# Nanobody replacements against a KOW domain-containing protein

The target was a KOW domain-containing protein from Anaerolineae.

Target sequence: MSTYTPQVGDVIKMRSWHGIVLDIFRSDANKTVLQVQTVRNIFRKLGPELIEVDLAPEHIAPATLEDLHREIALHREMQENALQQFISQAAESSTLSVSEKVLEV

Starting nanobody, numbered sequentially rather than by an antibody scheme: QVQLQESGGGLVQAGGSLRLSCAASGRTSSIDFVGWFRQAPGKEREFVAAIAWSGDSSYDADSVKGRFAISRDNAKNTVYLQMNSLKPEDTAVYYCAANDDGVVSLTDFGWGYWGQGTQVTVSS

Here is the predicted structure of the unmutated complex.
């Protein structure tokens, strides 16, 4: 049984991804719903998620600002690596093509 | 790696019932939750219900509480949505969704796998 009770302002971990609790609600069924701004959604340019946590409370754990910074750095590194790979492919021999790759919109 | 196929939609009179099915295939061992969303014409896709892949617990949106029930058949890798006391306001395309993120998101962009949808039409 989890002993962690989320509070507004907490940094939390949901498996390998992290967020900040912006608000907490109770549903009519007395279920806990968190409004969470996740790191991944910042990079997706998406807003906060509403997450019901009572179905699997063991999946929610406290985390630190250092954990948030680490995930942010990971996303920045992945974006930089993807850009460098793209640039490298464009700079190589013109006889190579990017057939079968799906370009992201 | 997870494929979802909805079935069971159709036309029904107000007050009637339907049972939707969502058959999961592929890497079903990675699924944490299965949920149902719906989208009426001109509206945003909205959360309806979710169930843990274990089948131990579920959560229904307030708008359908007491009328809809989500359940799972482990032997068939299939999740069901029993819809009772249907109202014209329940008319929508119903989508099955799954995730492997470990949480239940009430927002559609929190779900990674989607079916193609099944139309439910409730006539007055």
């Amino acid at each position: 049984m989890s002993t962690y009770t989320p509070q507004v302002g907490d940094v939390i971990k949901m498996r390998s991804w992290h967020g900040i609790v912006l608000d907490i609600f109770r549903s009519d069924a007395n279920k806990t719903v968190l409004q969470v701004q996740t790191v991944r959604n910042i990079f997706r340019k998406l807003g906060p998620e509403l997450i019901e946590v009572d179905l699997a409370p063991e999946h929610i754990a406290p985390a630190t600002l250092e954990d948030l910074h680490r995930e942010i750095a990971l996303h920045r590194e992945m974006q930089e690596n993807a850009l460098q790979q793209f640039i490298s492919q464009a700079a190589e021999s013109s006889t190579l093509s990017v057939s079968e790759k799906v370009l992201e919109v | 790696q997870v494929q979802l196929q909805e079935s069971g939609g159709g036309l029904v009179q107000a007050g009637g019932s339907l049972r939707l099915s969502c058959a999961a295939s592929g890497r079903t061992s990675s699924i944490d939750f299965v949920g149902w969303f719906r989208q009426a014409p001109g509206k945003e896709r909205e959360f309806v219900a979710a169930i843990a892949w274990s089948g131990d617990s579920s959560y229904d949106a307030d708008s359908v509480k007491g009328r809809f029930a989500i359940s799972r058949d482990n032997a068939k890798n299939t999740v069901y949505l029993q819809m009772n006391s249907l109202k014209p306001e329940d008319t929508a395309v119903y989508y099955c969704a799954a995730n492997d993120d470990g949480v239940v998101s009430l927002t559609d962009f929190g779900w990674g796998y989607w079916g193609q949808g099944t139309q439910v039409t409730v006539s007055s």

All structures and binding changes here were predicted by computer, not measured in the lab.

## S57M

Binder S57, in CDR2, rested against L55 in a target loop. With S57M in the binder, predicted affinity fell sharply. No reliable bound structure emerged, so the cause was uncertain, but methionine may have been too long for a spot that suited serine.

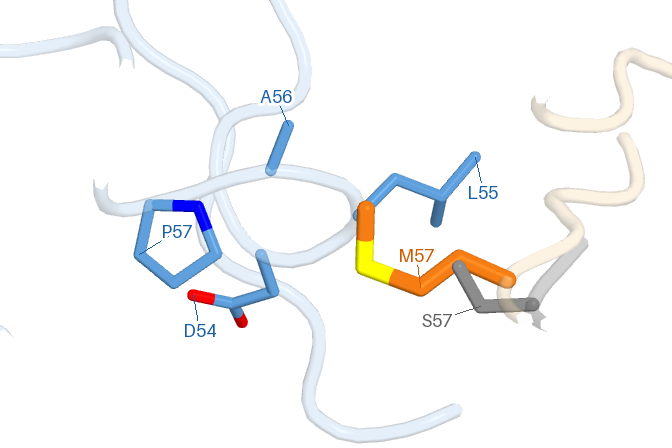
S57M overlaid on the parent's pose near target L55 and A56, with the old side chain gray, the new one orange and target residues blue. These views use one predicted model apiece and draw its polar contacts as dashes; the text counts only contacts that most of the models share.

## D100V

Binder D100, in CDR3, only grazed target R15. In silico, the D100V mutant's affinity was on par with the parent's. V100 hydrogen-bonded to R15 through the backbone, and binder T107 picked up packing on target E49. The aspartate's charge apparently contributed little here. The replacement was not kept.

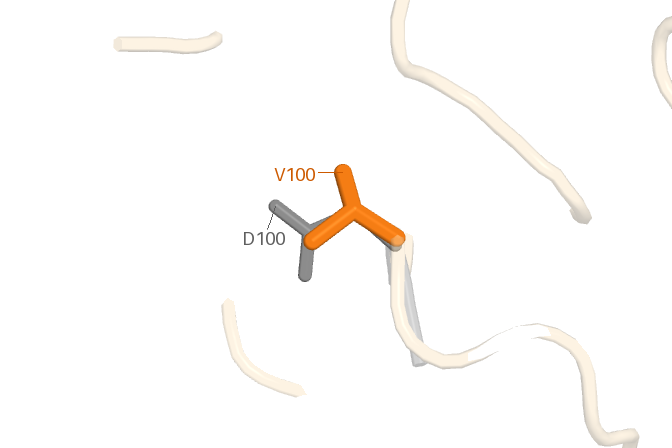
Close-up of D100V, with no target residue near enough to draw.

## D32N

Binder D32, in CDR1, formed a salt bridge with R15 in a target loop. After D32N, the complex was predicted to form far less readily, and the model could not place the binder with confidence. Asparagine is about the size of aspartate but neutral, which pointed to the lost charge as the cause.

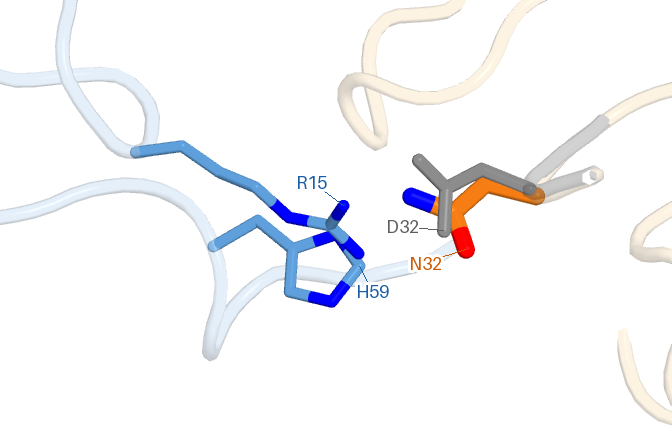
D32N overlaid on the parent's pose beside target R15 and H59.

## L106W

Binder L106, in CDR3, packed against target V33 and E52 while its backbone hydrogen-bonded to that of target L50. Basically, L106W pushed predicted binding far downward. There was no trustworthy pose to inspect, but a bulky indole probably fitted poorly where the loop lay so close to the target's strands.

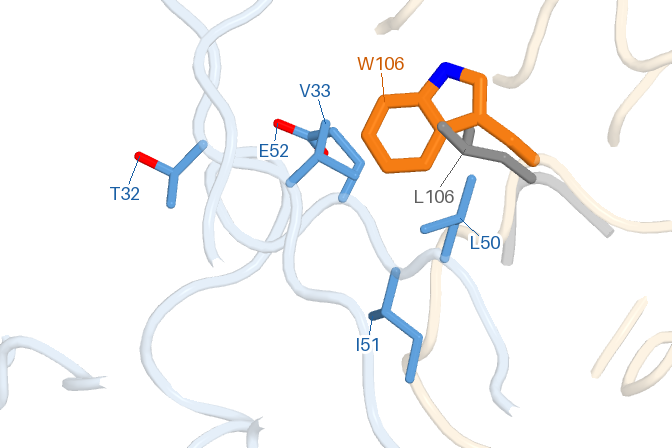
L106W overlaid on the parent's pose among target V33, L50 and E52.

## S105D

Binder S105, also in CDR3, hydrogen-bonded to target E49. The prediction classed S105D as strongly affinity-reducing and gave no dependable binding mode. Aspartate would have put a negative charge beside the glutamate, likely trading a hydrogen bond for repulsion.

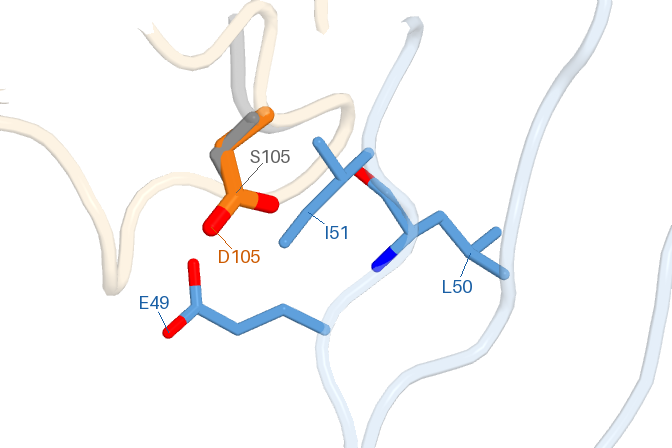
S105D overlaid on the parent's pose next to target E49, L50 and I51.

## F109P

Binder F109, in CDR3, lay against target L46, P48 and E49, where a loop runs into a strand. The computed verdict on F109P was much weaker binding, with no convincing complex. Proline removes the broad aromatic surface and restricts the backbone, and either could have hurt.

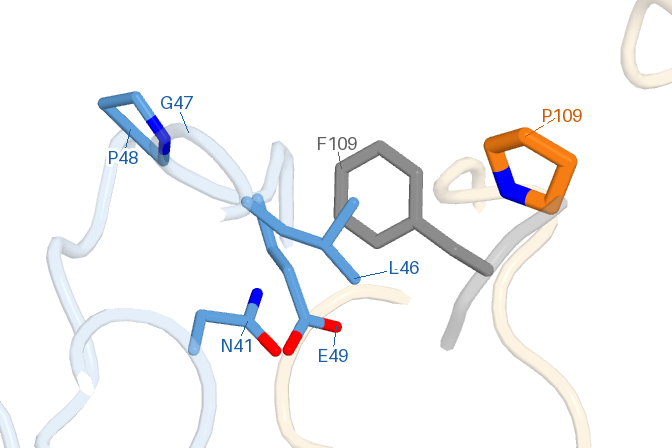
F109P overlaid on the parent's pose by target L46, P48 and E49.

## S58G

Binder S58, in CDR2, made only glancing contact with target L55. When S58G went in, predicted affinity rose. G58 still just brushed L55, but over in CDR3, binder T107 now packed on target E49 and hydrogen-bonded to the backbone of target L50. Glycine's flexibility may have let the binder settle better, though the local contacts did not explain the gain. This mutant became the parent.

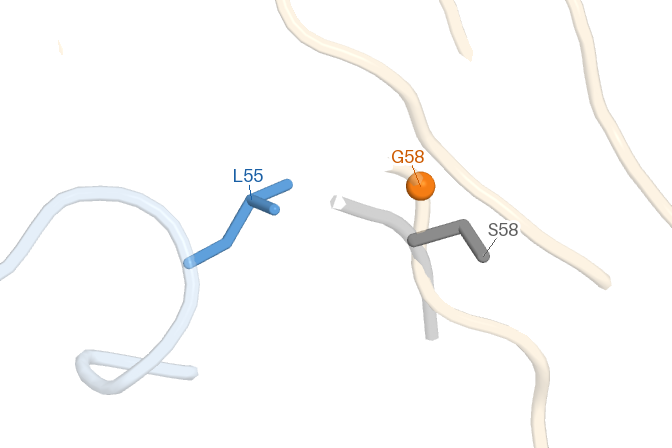
S58G with target L55.

## I51Y

The binder's I51, in CDR2, was likewise only in marginal contact with target L55. In silico, affinity declined with I51Y relative to the new parent. Tyrosine got no better hold on L55. Meanwhile, binder T107 lost its contacts with target E49 and L50, and binder F109 came off target G47. The larger ring may have disturbed the nanobody's own packing and shifted CDR3 indirectly.

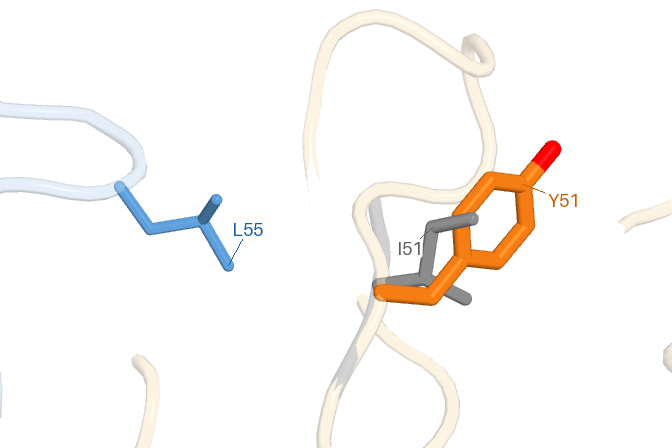
Binder I51Y with target L55.

## V104L

Binder V104, in CDR3, made a main-chain hydrogen bond with target E52 and packed on E52 and L55. With V104L, the complex was expected to form less readily. Leucine preserved those contacts, but binder F33 lost target L55 and binder T107 lost its packing on target E49. Valine's compact, beta-branched shape favors an extended backbone and probably suited this pairing with a target strand better.

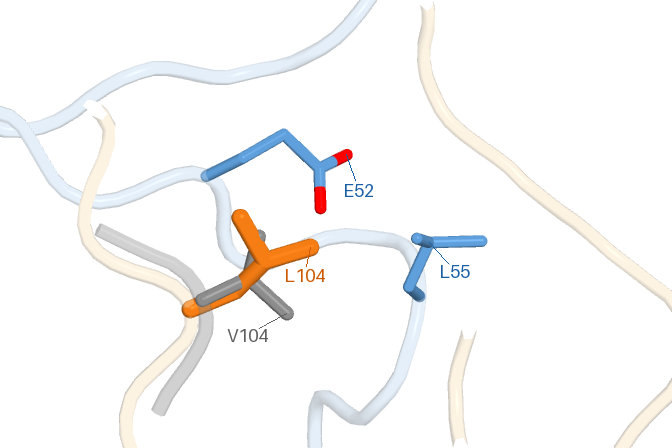
V104L against target E52 and L55.

## S105Y

Binder S105 still offered its hydrogen bond to target E49. In short, S105Y pushed modelled binding upward. Y105 hydrogen-bonded to target W17 and R40 and packed on target E49 and I51. Nearby, binder D100 gained a backbone hydrogen bond to target R15, while binder D101 and T107 gained hydrogen bonds to target S16 and E49, respectively. Packing of binder D101 on W17 and of binder V104 on target L55 was lost.

Tyrosine seemed to fill space that serine had left open and to reach new polar partners, without aspartate's negative charge. The parent was now S58G+S105Y.

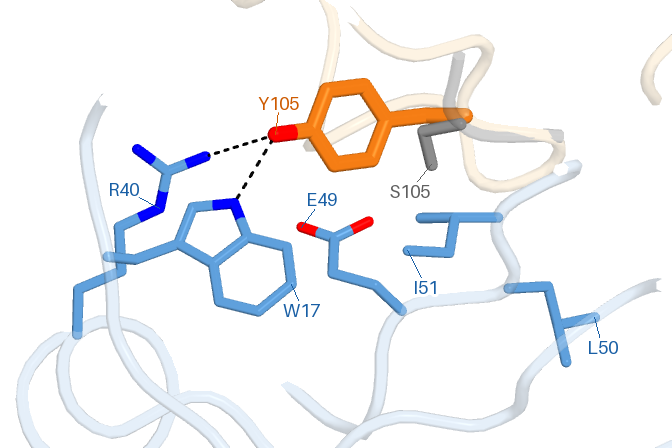
S105Y among target W17, R40, E49 and I51.

## D32G

In this parent, binder D32 still paired with target R15. D32G was classed as strongly affinity-reducing in the prediction. The pose shifted, leaving G32 only skimming target L55. Binder F33 and S57 picked up target E52, and binder D56 formed a salt bridge with target K31. Binder Y59 lost K31 and E52, and binder D62 moved away from the like-charged target D28. The new contacts did not compensate, suggesting that the R15 salt bridge had helped set the binder's orientation.

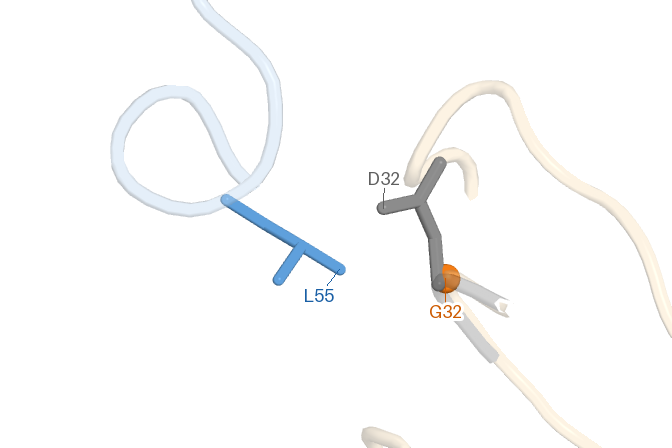
D32G with target L55, the parent binder overlaid on the new pose.

## F109P on S58G+S105Y

Here binder F109 packed on target N41 and the stretch from L46 to E49, with a backbone hydrogen bond to target R44. The predicted verdict on F109P was weaker binding, though the drop was milder than before. P109 held on to only L46 and E49, while binder V103 gained packing on target I60 and binder G110 a backbone hydrogen bond to E49. The improved parent may have cushioned the loss, but proline covered less of the patch than phenylalanine.

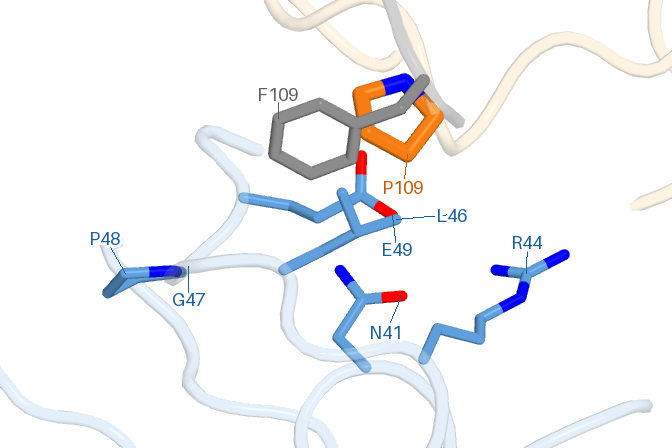
F109P near target N41, R44 and L46 through E49.

## G55K

Binder G55, in CDR2, had no consistent contact with the target. Putting G55K into the binder raised predicted affinity. K55 had no lasting partner either, although binder V103 now packed on target W17 and binder V104 regained target L55. A positive charge may have suited this acidic target at long range, but no direct contact explained the result. The parent became G55K+S58G+S105Y.

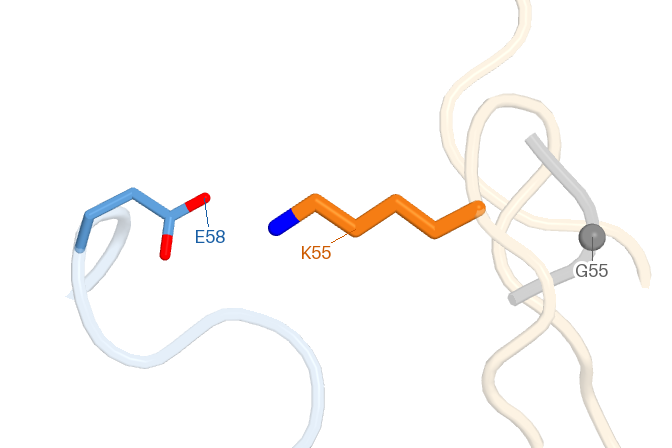
G55K with target E58.

## G102Y

Binder G102, in CDR3, made a backbone hydrogen bond to target H59. In silico, the G102Y mutant's affinity dropped far below the parent's. Y102 hydrogen-bonded to target R15 and packed on R15 and H59, but the original backbone bond was gone. Binder V103 and Y105 also lost packing on target W17, and binder Y59 came off target S27. Glycine probably allowed a close approach that the ring blocked.

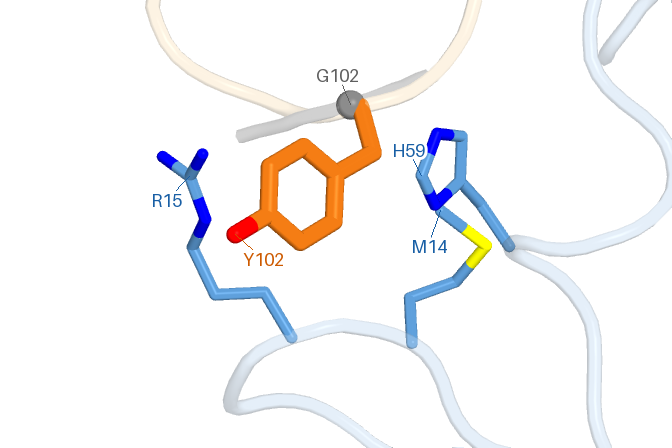
G102Y beside target M14, R15 and H59.

## D32Q

Binder D32 remained salt-bridged to target R15. With D32Q, the complex was predicted to form less readily. Q32 only grazed R15. Binder D101 gained packing on target M14, but binder V103 and Y105 lost theirs on target W17, as did binder V104 on target L55. As with asparagine and glycine, the missing negative charge was the likeliest cause.

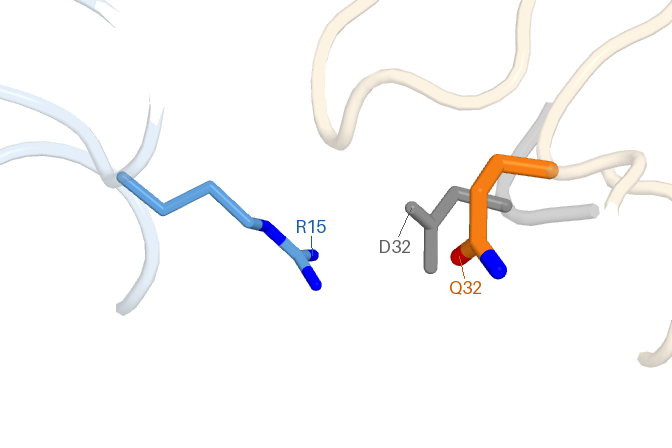
D32Q with target R15.

## F109L

In this parent, binder F109 covered target L46, P48 and E49. Simply put, F109L drove predicted binding steeply downward. Leucine kept only a slight touch on E49. Binder D101 and Y105 lost hydrogen bonds to target S16 and W17, respectively, and binder T107 stopped packing on E49. A new salt bridge from binder K55 to target E58 did not make up for this. Hydrophobicity alone seemed insufficient, and the patch probably needed phenylalanine's broad, flat ring.

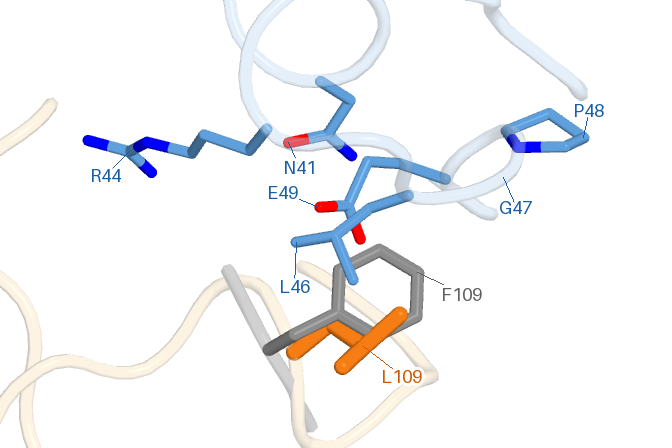
F109L near target L46, P48 and E49.

## L106F

Binder L106 now packed on target V33 and L50 and still paired with the L50 backbone. The model classed L106F as strongly affinity-reducing. F106 retained all of that and added packing on target E52, while binder D101 gained a hydrogen bond to target W17. However, binder V104 lost its packing on E52, and binder V103 and Y59 lost target W17 and S27, respectively. As suspected for tryptophan, the ring was probably too bulky and displaced its neighbors.

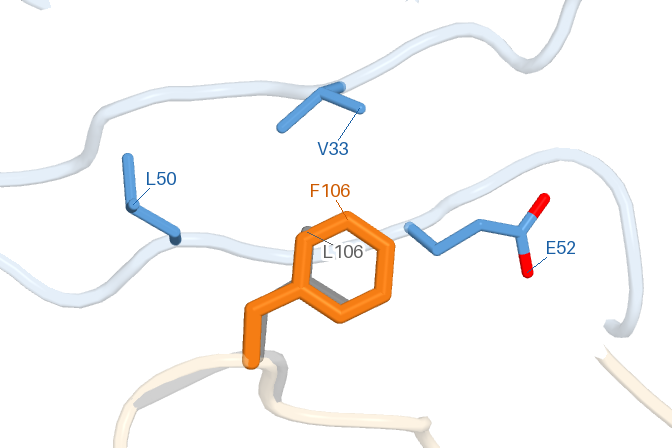
L106F against target V33, L50 and E52.

## What this target wants from a binder

The best design was G55K+S58G+S105Y, with a confidently modelled interface and far better predicted binding than the starting nanobody.

Final sequence: QVQLQESGGGLVQAGGSLRLSCAASGRTSSIDFVGWFRQAPGKEREFVAAIAWSKDSGYDADSVKGRFAISRDNAKNTVYLQMNSLKPEDTAVYYCAANDDGVVYLTDFGWGYWGQGTQVTVSS

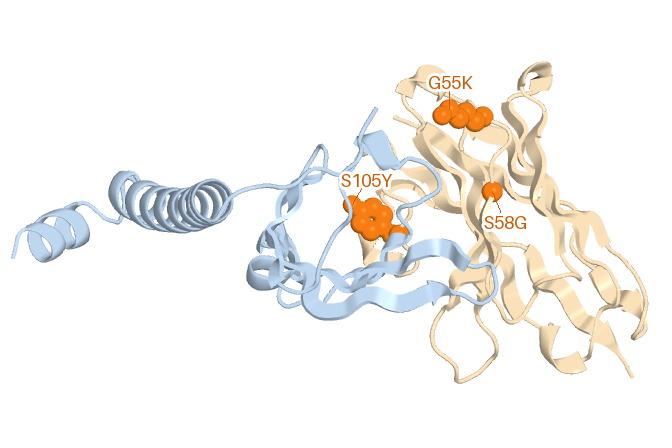
The final complex, with the target pale blue, the binder pale orange and side chains that differ from the start as orange spheres.

The predictions favored an interface carried mainly by CDR3, with binder V104 and L106 pairing their backbones with target E52 and L50. Valine did better than leucine at 104, and leucine far better than aromatics at 106. Binder G102 did best left small next to target H59. Aromatic rings were favored at binder 105, where tyrosine reached target W17 and R40, and at 109, where phenylalanine covered target L46, P48 and E49. In CDR1, binder 32 needed its negative charge opposite target R15, as every neutral replacement fared worse.

Binder V103 on target M14, W17 and I51, and the salt bridge from binder D101 to target R40, also contributed contacts but were never varied. In CDR2, glycine at 58 and lysine at 55 were favored, apparently indirectly.

The predictions argued against extra bulk at binder 51, 57, 102, 104 and 106, an acid at 105 beside target E49, and giving up the ring at 109. New contacts at a replaced residue were no guarantee of better predicted binding when its neighbors lost theirs.